Minibinder design against a phage ABA sandwich domain protein

The starting design is a 92-residue helical minibinder that rests mainly by its third helix on the target, a phage ABA sandwich domain-containing protein from a Bacillota bacterium. All structures and binding effects here are computed, and none has been measured.

Target sequence: MTTEEILKLQPSAELDACVAEIVYNYSVIWLNTGLGFYPFIWEKEAQKDSNRYNKLVGGHWITGVTRNGEATEIYGTIVPKYSQVVDNAWEVENEMNTRGWKIHLHRFGEGFNCYFYHAEKIKTTACSFSTNIAGAISKASLLAALEIFAQT

Starting binder sequence: MIKKLEKILKRLKKAVKAIEEADDPSLEETKKKALKRIKEVEKVIDQLKNDPENAPSKKDALGLYAQTQLMIQYVANQLPPGLAAEVVFAVD

Co-folded model of the target and the binder:
């Protein structure tokens, strides 16, 4: 995924799935909800009726149909609205902060610019923009996780 | 089968009530589709009880149950946390 592709993303389930996969390294599967396809985080090695604990927080068994028409059963949970709901974006910001990334967020025109700085790496990410603050944070978090830096 | 469908129907009706309480115009299409699904589930329950010759197969009824369960999770994800809590549930 390129810098240009990331910066063009709008607040959406697609952007949320990217955050789940790229920031959190989750596995994501798209299931038919009857209201459209929607992304779910899932634990690939989960076992039903096993003495092994399944690790995914908030996970439960889900039966659904993939985009290829394949019926499947997964241990999973719906992808949070990272780019659509401020509280969910704040969770992503907290995660990036624990990794040493410091958020820089400021109003610009009718929206927000966002980038991260990492003192130990001495690096600043490329700057994201969105009219939605959660969108700006989510895109900047992708740039940080992929180590896509501002050009000097 | 009938018991599963009746249970999921009750949960879907709660989801619609939660959409109405949220009073969010962006959820109107979601509400319409949930109401349509309610009618589909009600029809299948009625067929299983009163017209088994023309009722859906066990496979088709299980598919409707699973799809309805996913619809409910999607709806809960679109709702404010307080309202979502009444719709979200453990299915195990």
């Amino acid at each position: 995924m390129t810098t240009e592709e990331i910066l063009k993303l709008q607040p959406s389930a697609e952007l949320d799935a990217c955050v789940a996969e790229i920031v959190y390294n989750y596995s994501v599967i798209w299931l038919n909800t009857g209201l459209g396809f929607y992304p779910f985080i899932w634990e690939k090695e989960a076992q039903k009726d096993s003495n092994r604990y399944n690790k995914l927080v908030g996970g439960h068994w889900i039966t659904g149909v993939t985009r290829n028409g394949e019926a499947t059963e997964i241990y999973g949970t719906i992808v949070p609205k990272y780019s659509q709901v401020v509280d969910n974006a704040w969770e992503v910001e907290n995660e990036m902060n624990t990794r040493g990334w410091k958020i820089h967020l400021h109003r610009f025109g009718e929206g927000f610019n966002c980038y991260f700085y990492h003192a130990e790496k001495i690096k600043t990410t490329a700057c994201s923009f969105s009219t939605n603050i959660a969108g700006a944070i989510s895109k900047a978090s992708l740039l940080a996780a992929l180590e896509i830096f501002a050009q000097t | 089968m009938i018991k599963k469908l009746e249970k999921i129907l009750k949960r879907l009706k709660k989801a619609v009530k939660a959409i109405e309480e949220a009073d969010d115009p962006s959820l109107e299409e979601t509400k319409k589709k949930a109401l349509k699904r309610i009618k589909e589930v009600e029809k299948v329950i009625d067929q299983l009880k009163n017209d088994p010759e023309n009722a859906p197969s066990k496979k088709d009824a299980l598919g409707l149950y699973a799809q309805t369960q996913l619809m409910i999770q999607y709806v809960a994800n679109q709702l404010p946390p307080g309202l979502a809590a009444e719709v979200v549930f453990a299915v195990d």

On binder helix 3, A66 lies against target T63, and L70 sits among target T33, F40 and I62. Binder M71 and Y74, with K33 from helix 2, gather around the target's T33–G34–L35 loop, and Y74 also reaches strand residue Y38. Binder Q73 and N77 hydrogen-bond to target H60 and Y38, respectively. Swaps always refer to the binder, and each variant is built on and compared with the current lead, the best design up to that point.

Variant 1. Q67N shortens a side chain that grazes target N32 and T33. N77Q lengthens one that hydrogen-bonds to target Y38 and rests on I78 and K81. The predicted binding call for the pair is a large loss, with no reliable placement on the target. Both swaps keep an amide but change its reach, which may matter, though their effects cannot be separated. The starting design remains the lead.

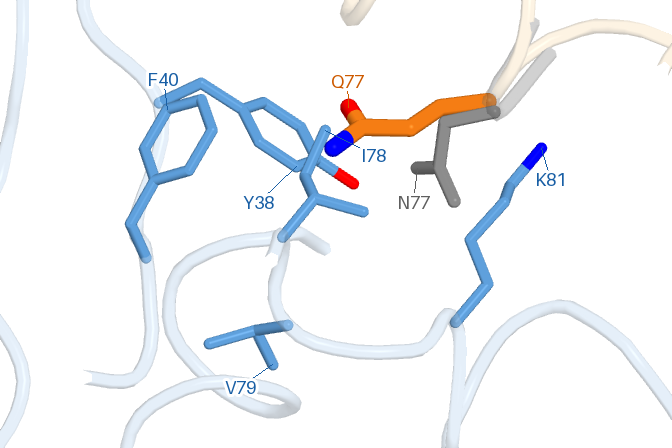
N77Q overlaid on the starting pose near target Y38, I78 and K81, with the old side chain gray, the new one orange and target residues blue. Each close-up shows one of several predicted models, with close polar atoms joined by dashes; the discussion ignores those that don't recur across predictions.

Variant 2. N77Q, at the same site beside target Y38, comes with L35E and A85E, on helices 2 and 4, where neither old residue keeps contact with the target. When introduced into this binder, the set has essentially no effect on predicted binding, and it is not kept. Q77 still rests on target I78 and K81 but now hydrogen-bonds to the V79 backbone, while binder Y74 takes up a bond to target Y38. The glutamates make no lasting contact. The rearrangement may be a roughly even trade.

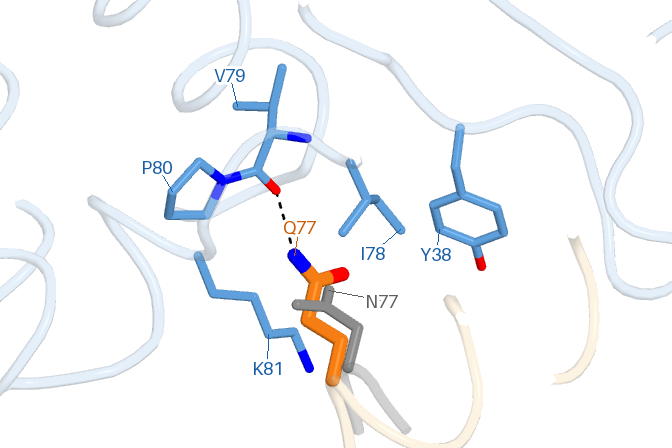
N77Q beside target Y38, I78, V79 and K81.

Variant 3. Q67N and N77Q, by target N32 and Y38 respectively, are joined by Q73A, which removes the amide that bonds to target H60. The thing to know about this trio is that it greatly weakens the predicted interaction, leaving no dependable pose. Variant 1 fares similarly without Q73A, so this says little about position 73. The lead is unchanged.

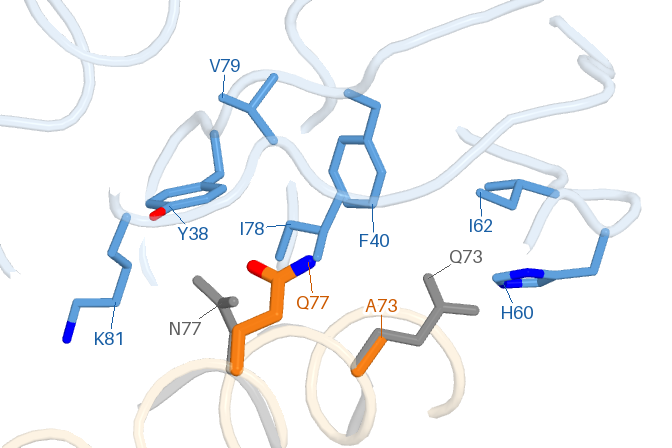
N77Q and Q73A overlaid on the starting pose near target Y38, H60 and I78.

Variant 4. A66V enlarges the side chain against target T63, and D92T changes the binder's last residue, which has no regular target contact. The computed binding call is a large loss, and the pair is dropped. No convincing complex emerges. A branched valine may crowd the target strand where alanine fits, although D92T is not ruled out.

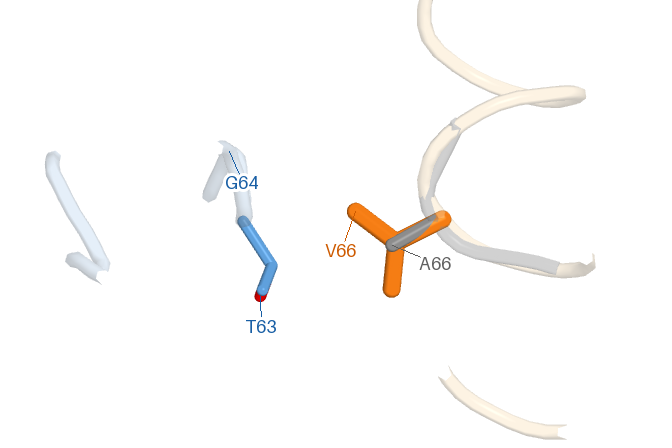
A66V overlaid on the starting pose beside target T63 and G64.

Variant 5. T30I changes a helix 2 residue that skims target L35, N77Q again replaces the partner of target Y38, and A84G alters a helix 4 position without stable target contact. Together they improve predicted binding, and this becomes the current lead. Q77 bonds to the target's V79 backbone, binder Y74 bonds to target Y38, and binder L70 adds contact with target L31. I30 still only skims the target, and G84 stays clear. Variant 2 has the same new hydrogen bonds without a gain, so snugger packing around L70 may contribute, but no single swap can be credited.

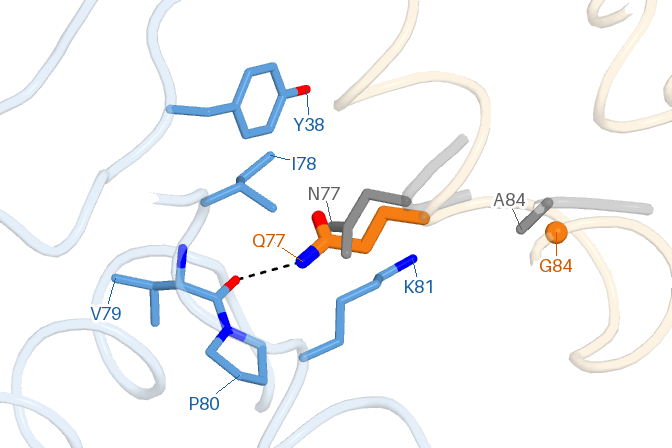
N77Q and A84G, with target Y38, I78, V79 and K81.

Variant 6. K33R changes the residue lying on target L35, and M71V shortens the one covering target G34 and L35. The pair sharply weakens the modelled interaction and is not kept. Its position on the target is uncertain. Valine lacks methionine's reach and flexibility and may leave the loop poorly covered, though arginine's bulkier tip could also interfere.

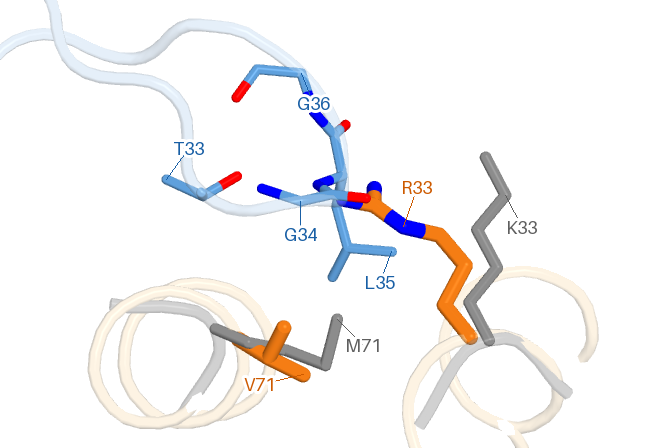
M71V and K33R overlaid on the lead's pose at target T33, G34 and L35.

Variant 7. A66F puts an aromatic ring where a methyl group meets target T63, and V91T alters a tail residue with no persistent target contact. The predicted call is a heavy loss, without a credible docking, so the lead stands. As in variant 4, a larger residue at 66 accompanies the loss, suggesting that the helix passes too close to the strand to admit more bulk.

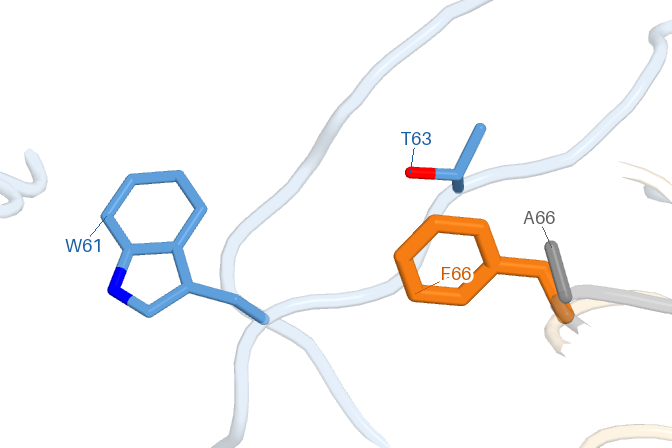
A66F overlaid on the lead's pose near target W61 and T63.

Variant 8. Q73A removes a side chain that both leans on and hydrogen-bonds to target H60. I8V in helix 1 and A90G in the tail trim residues that do not engage the target. In this binder, the set badly impairs predicted binding and is discarded. The binder finds no clear placement. Losing the H60 contact could contribute, but so could changes to the binder's own packing.

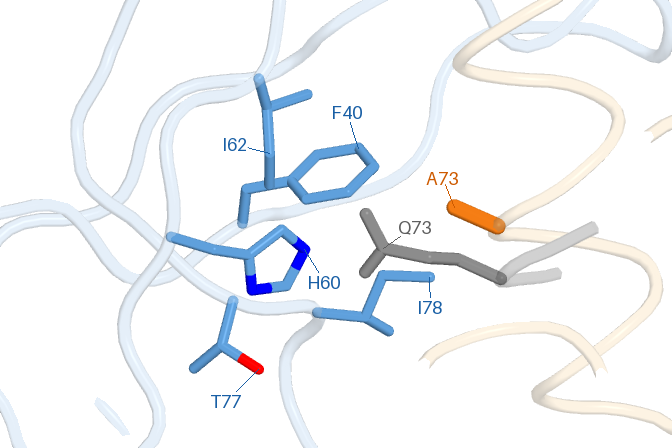
Q73A near target F40, H60 and I62.

Variant 9. V75S makes a helix 3 residue polar where it brushes target L35, and F89N replaces a tail residue with no sustained target contact. The pair weakens the predicted interaction and is not carried forward. S75 still brushes that leucine, N89 makes no contact, and binder I30 now packs against target L35. These contacts do not explain the loss, but removing hydrophobic side chains may loosen the binder's fold.

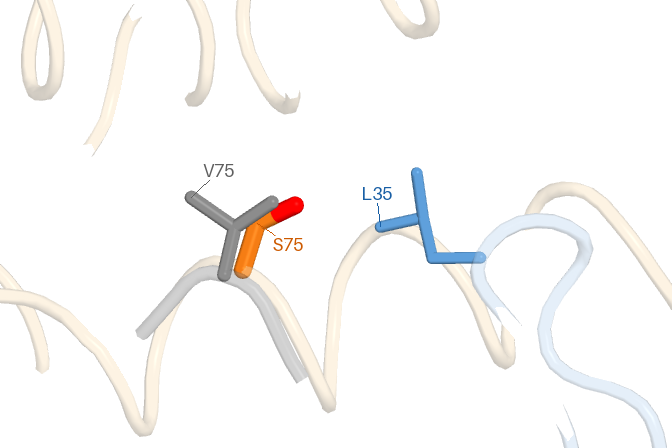
V75S beside target L35.

Variant 10. Q73W replaces the partner of target H60 with a large ring, and V91I enlarges a tail residue that is off the interface. The binding call is a large predicted loss, so the lead holds. No trustworthy pose results. Tryptophan may simply be too big for the space beside H60, though it is not tested alone.

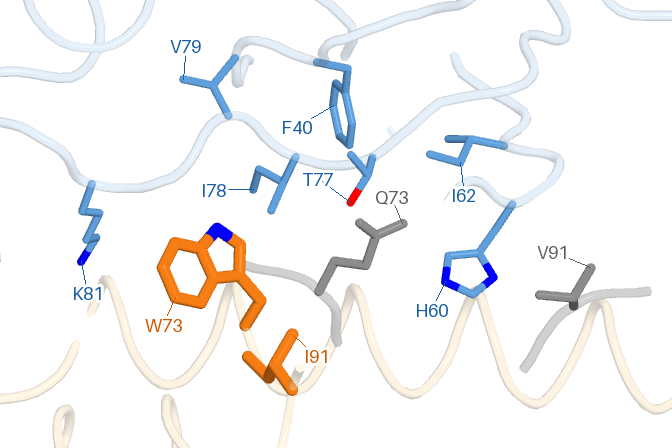
Q73W and V91I, with target F40, H60, I62 and I78.

Variant 11. A66V, against target T63, is paired with L70N, which changes the leucine nestled among target L31, T33, F40 and I62. These swaps severely impair computed binding and are not kept. The complex is left poorly defined. An amide should suit this largely hydrophobic patch badly, but A66V also appears in the losing variant 4, so the cost of L70N itself is unknown.

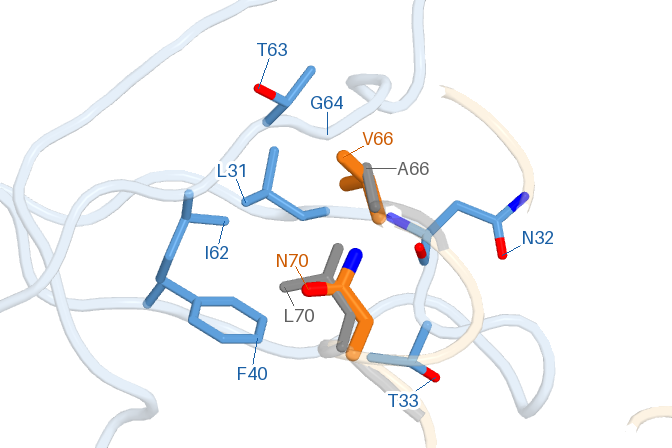
L70N and A66V overlaid on the lead's pose among target L31, F40, I62 and T63.

Variant 12. Q67S shortens a residue that, in the current lead, bonds to target N32 and lies along N32, T33 and G34. Q77W replaces the glutamine that rests on target I78 and K81 and bonds to the V79 backbone. The pair greatly weakens the predicted interaction, with no settled binding arrangement, and is dropped. Serine may fall short of its partner, and tryptophan may be too bulky to reproduce glutamine's bond.

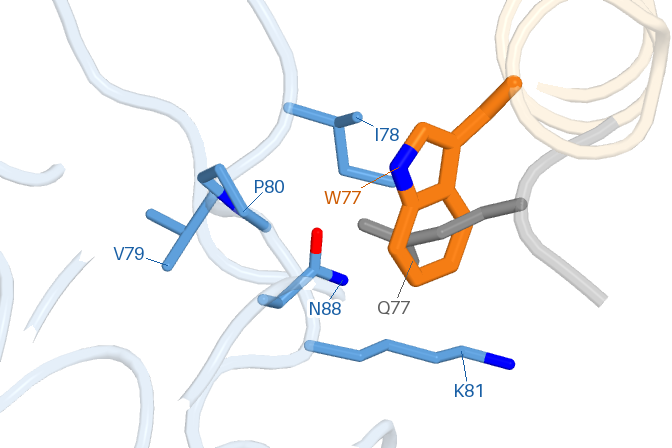
Q77W near target I78, V79, P80 and K81.

Variant 13. Q67N shortens that same partner of target N32 while keeping its amide, and L35E changes a binder residue outside the interface. The predicted call is a gain, and both swaps pass into the current lead. N67 hydrogen-bonds to the backbone of target N32, with less packing than glutamine had, while E35 makes no lasting contact. The shorter amide may suit this backbone, but Q67N also appears in the large losses of variants 1 and 3, so any benefit seems to depend on the surrounding sequence.

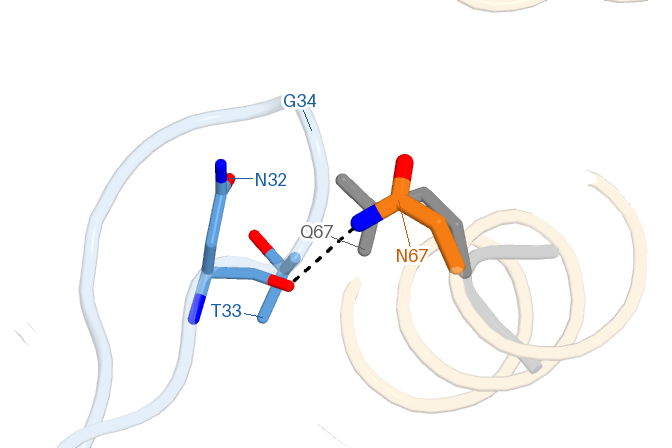
Q67N beside target N32, T33 and G34.

Variant 14. Q73A removes the hydrogen bond to target H60, and G82A adds a methyl group in helix 4, where the glycine has no regular target contact. Introduced together, they strongly impair predicted binding, and the lead stays. No pose can be assigned with confidence. The missing bond is one possible cause and an altered helix 4 another, and this variant cannot distinguish them.

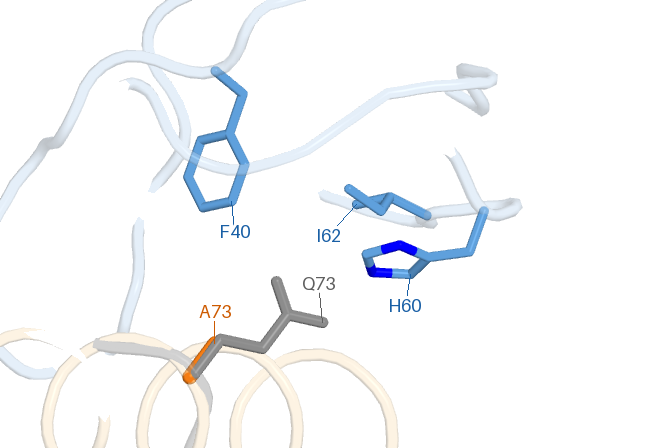
Q73A overlaid on the lead's pose near target F40, H60 and I62.

Variant 15. R37L changes a helix 2 residue that just reaches target G34. M71L replaces the methionine that covers target G34 and L35 and shares a backbone hydrogen bond with T33. Y74N removes the ring that lies on target T33, L35 and Y38 and bonds to Y38. The set weakens the modelled interaction drastically, gives no reliable complex and is not kept. Asparagine cannot cover the surface tyrosine does, a plausible cause, though all three swaps disturb contacts with the same loop.

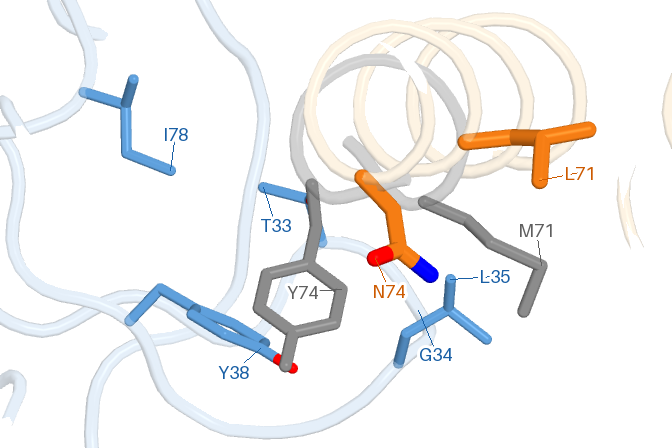
Y74N and M71L at target T33, G34, L35 and Y38.

Variant 16. Q73A, which removes the partner of target H60, is combined with A34V, at a helix 2 position without steady target contact. The computed call is a gain, and this becomes the current lead. A73 only grazes target I78, V34 stays off the target, and binder Y74 loses its hydrogen bond to target Y38. The contacts do not account for the improvement, though valine might adjust packing within the binder. The H60 bond is evidently dispensable here, so its removal alone is an incomplete explanation for variants 3, 8 and 14.

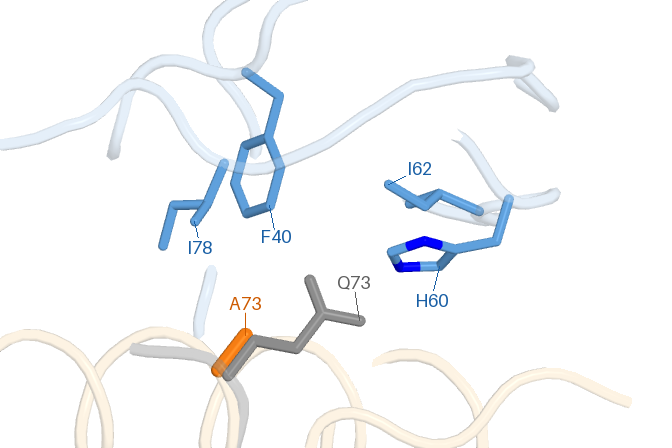
Q73A among target F40, H60, I62 and I78.

Variant 17. K17E reverses a charge in helix 1 and G82A adds a methyl group in helix 4, where neither old residue engages the target. The pair leaves the predicted interaction about where it was and is not adopted. Neither new residue makes stable contact, which fits the neutral result. G82A appears tolerated here, so the loss in variant 14 may reflect that particular combination.

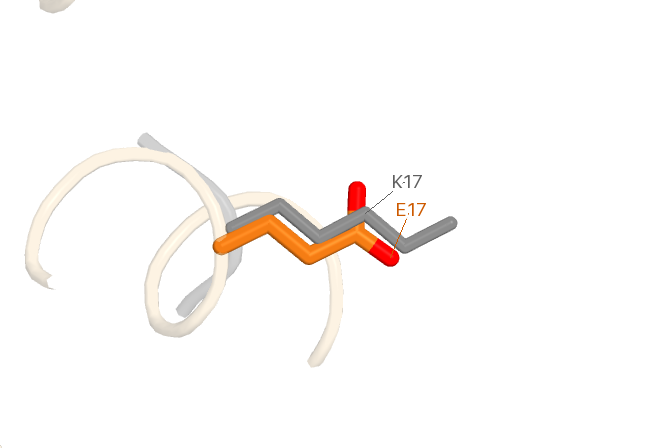
K17E, with no target residue close enough to be drawn.

The best design overall is variant 16, carrying T30I, A34V, L35E, Q67N, Q73A, N77Q and A84G. It is predicted to bind far better than the starting design, with a confidently modelled interface.

Final binder sequence: MIKKLEKILKRLKKAVKAIEEADDPSLEEIKKKVEKRIKEVEKVIDQLKNDPENAPSKKDALGLYANTQLMIAYVAQQLPPGLGAEVVFAVD

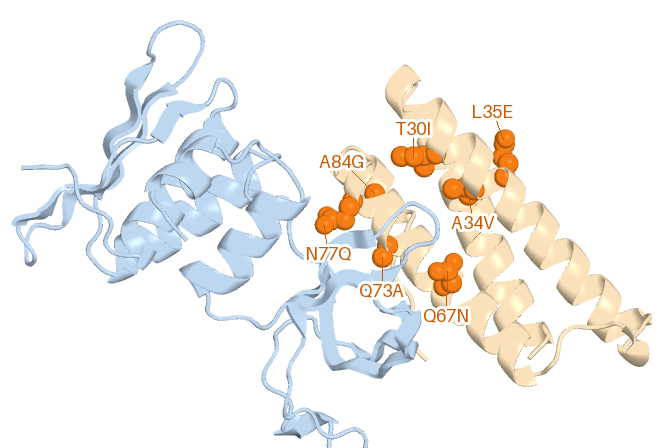
The final complex, with the target pale blue, the binder pale orange and side chains that differ from the start shown as orange spheres.

The predictions favor a binder whose helix 3 has a hydrophobic center with amides on either side. In the center, they favor a small alanine at 66 against target T63 and a leucine at 70 in the patch formed by target L31, T33, F40 and I62. Binder M71 and Y74, helped by K33, cover the target's T33–G34–L35 loop, with the tyrosine ring extending to target Y38. On the flanks, the best design uses asparagine at 67 and glutamine at 77 to bond to the backbones of target N32 and V79, although neither swap helps in every setting. Position 73 can be alanine in the final sequence, and hydrogen bonds to target H60 and Y38 appear optional.

The predictions disfavor added bulk at 66, tryptophan at 73 or 77, serine at 67, branched replacements for M71, and small polar residues at 70, 74 or 75. Every swap is tested in company, so these are tendencies, and a swap that fares badly in one sequence can be part of a predicted gain in another.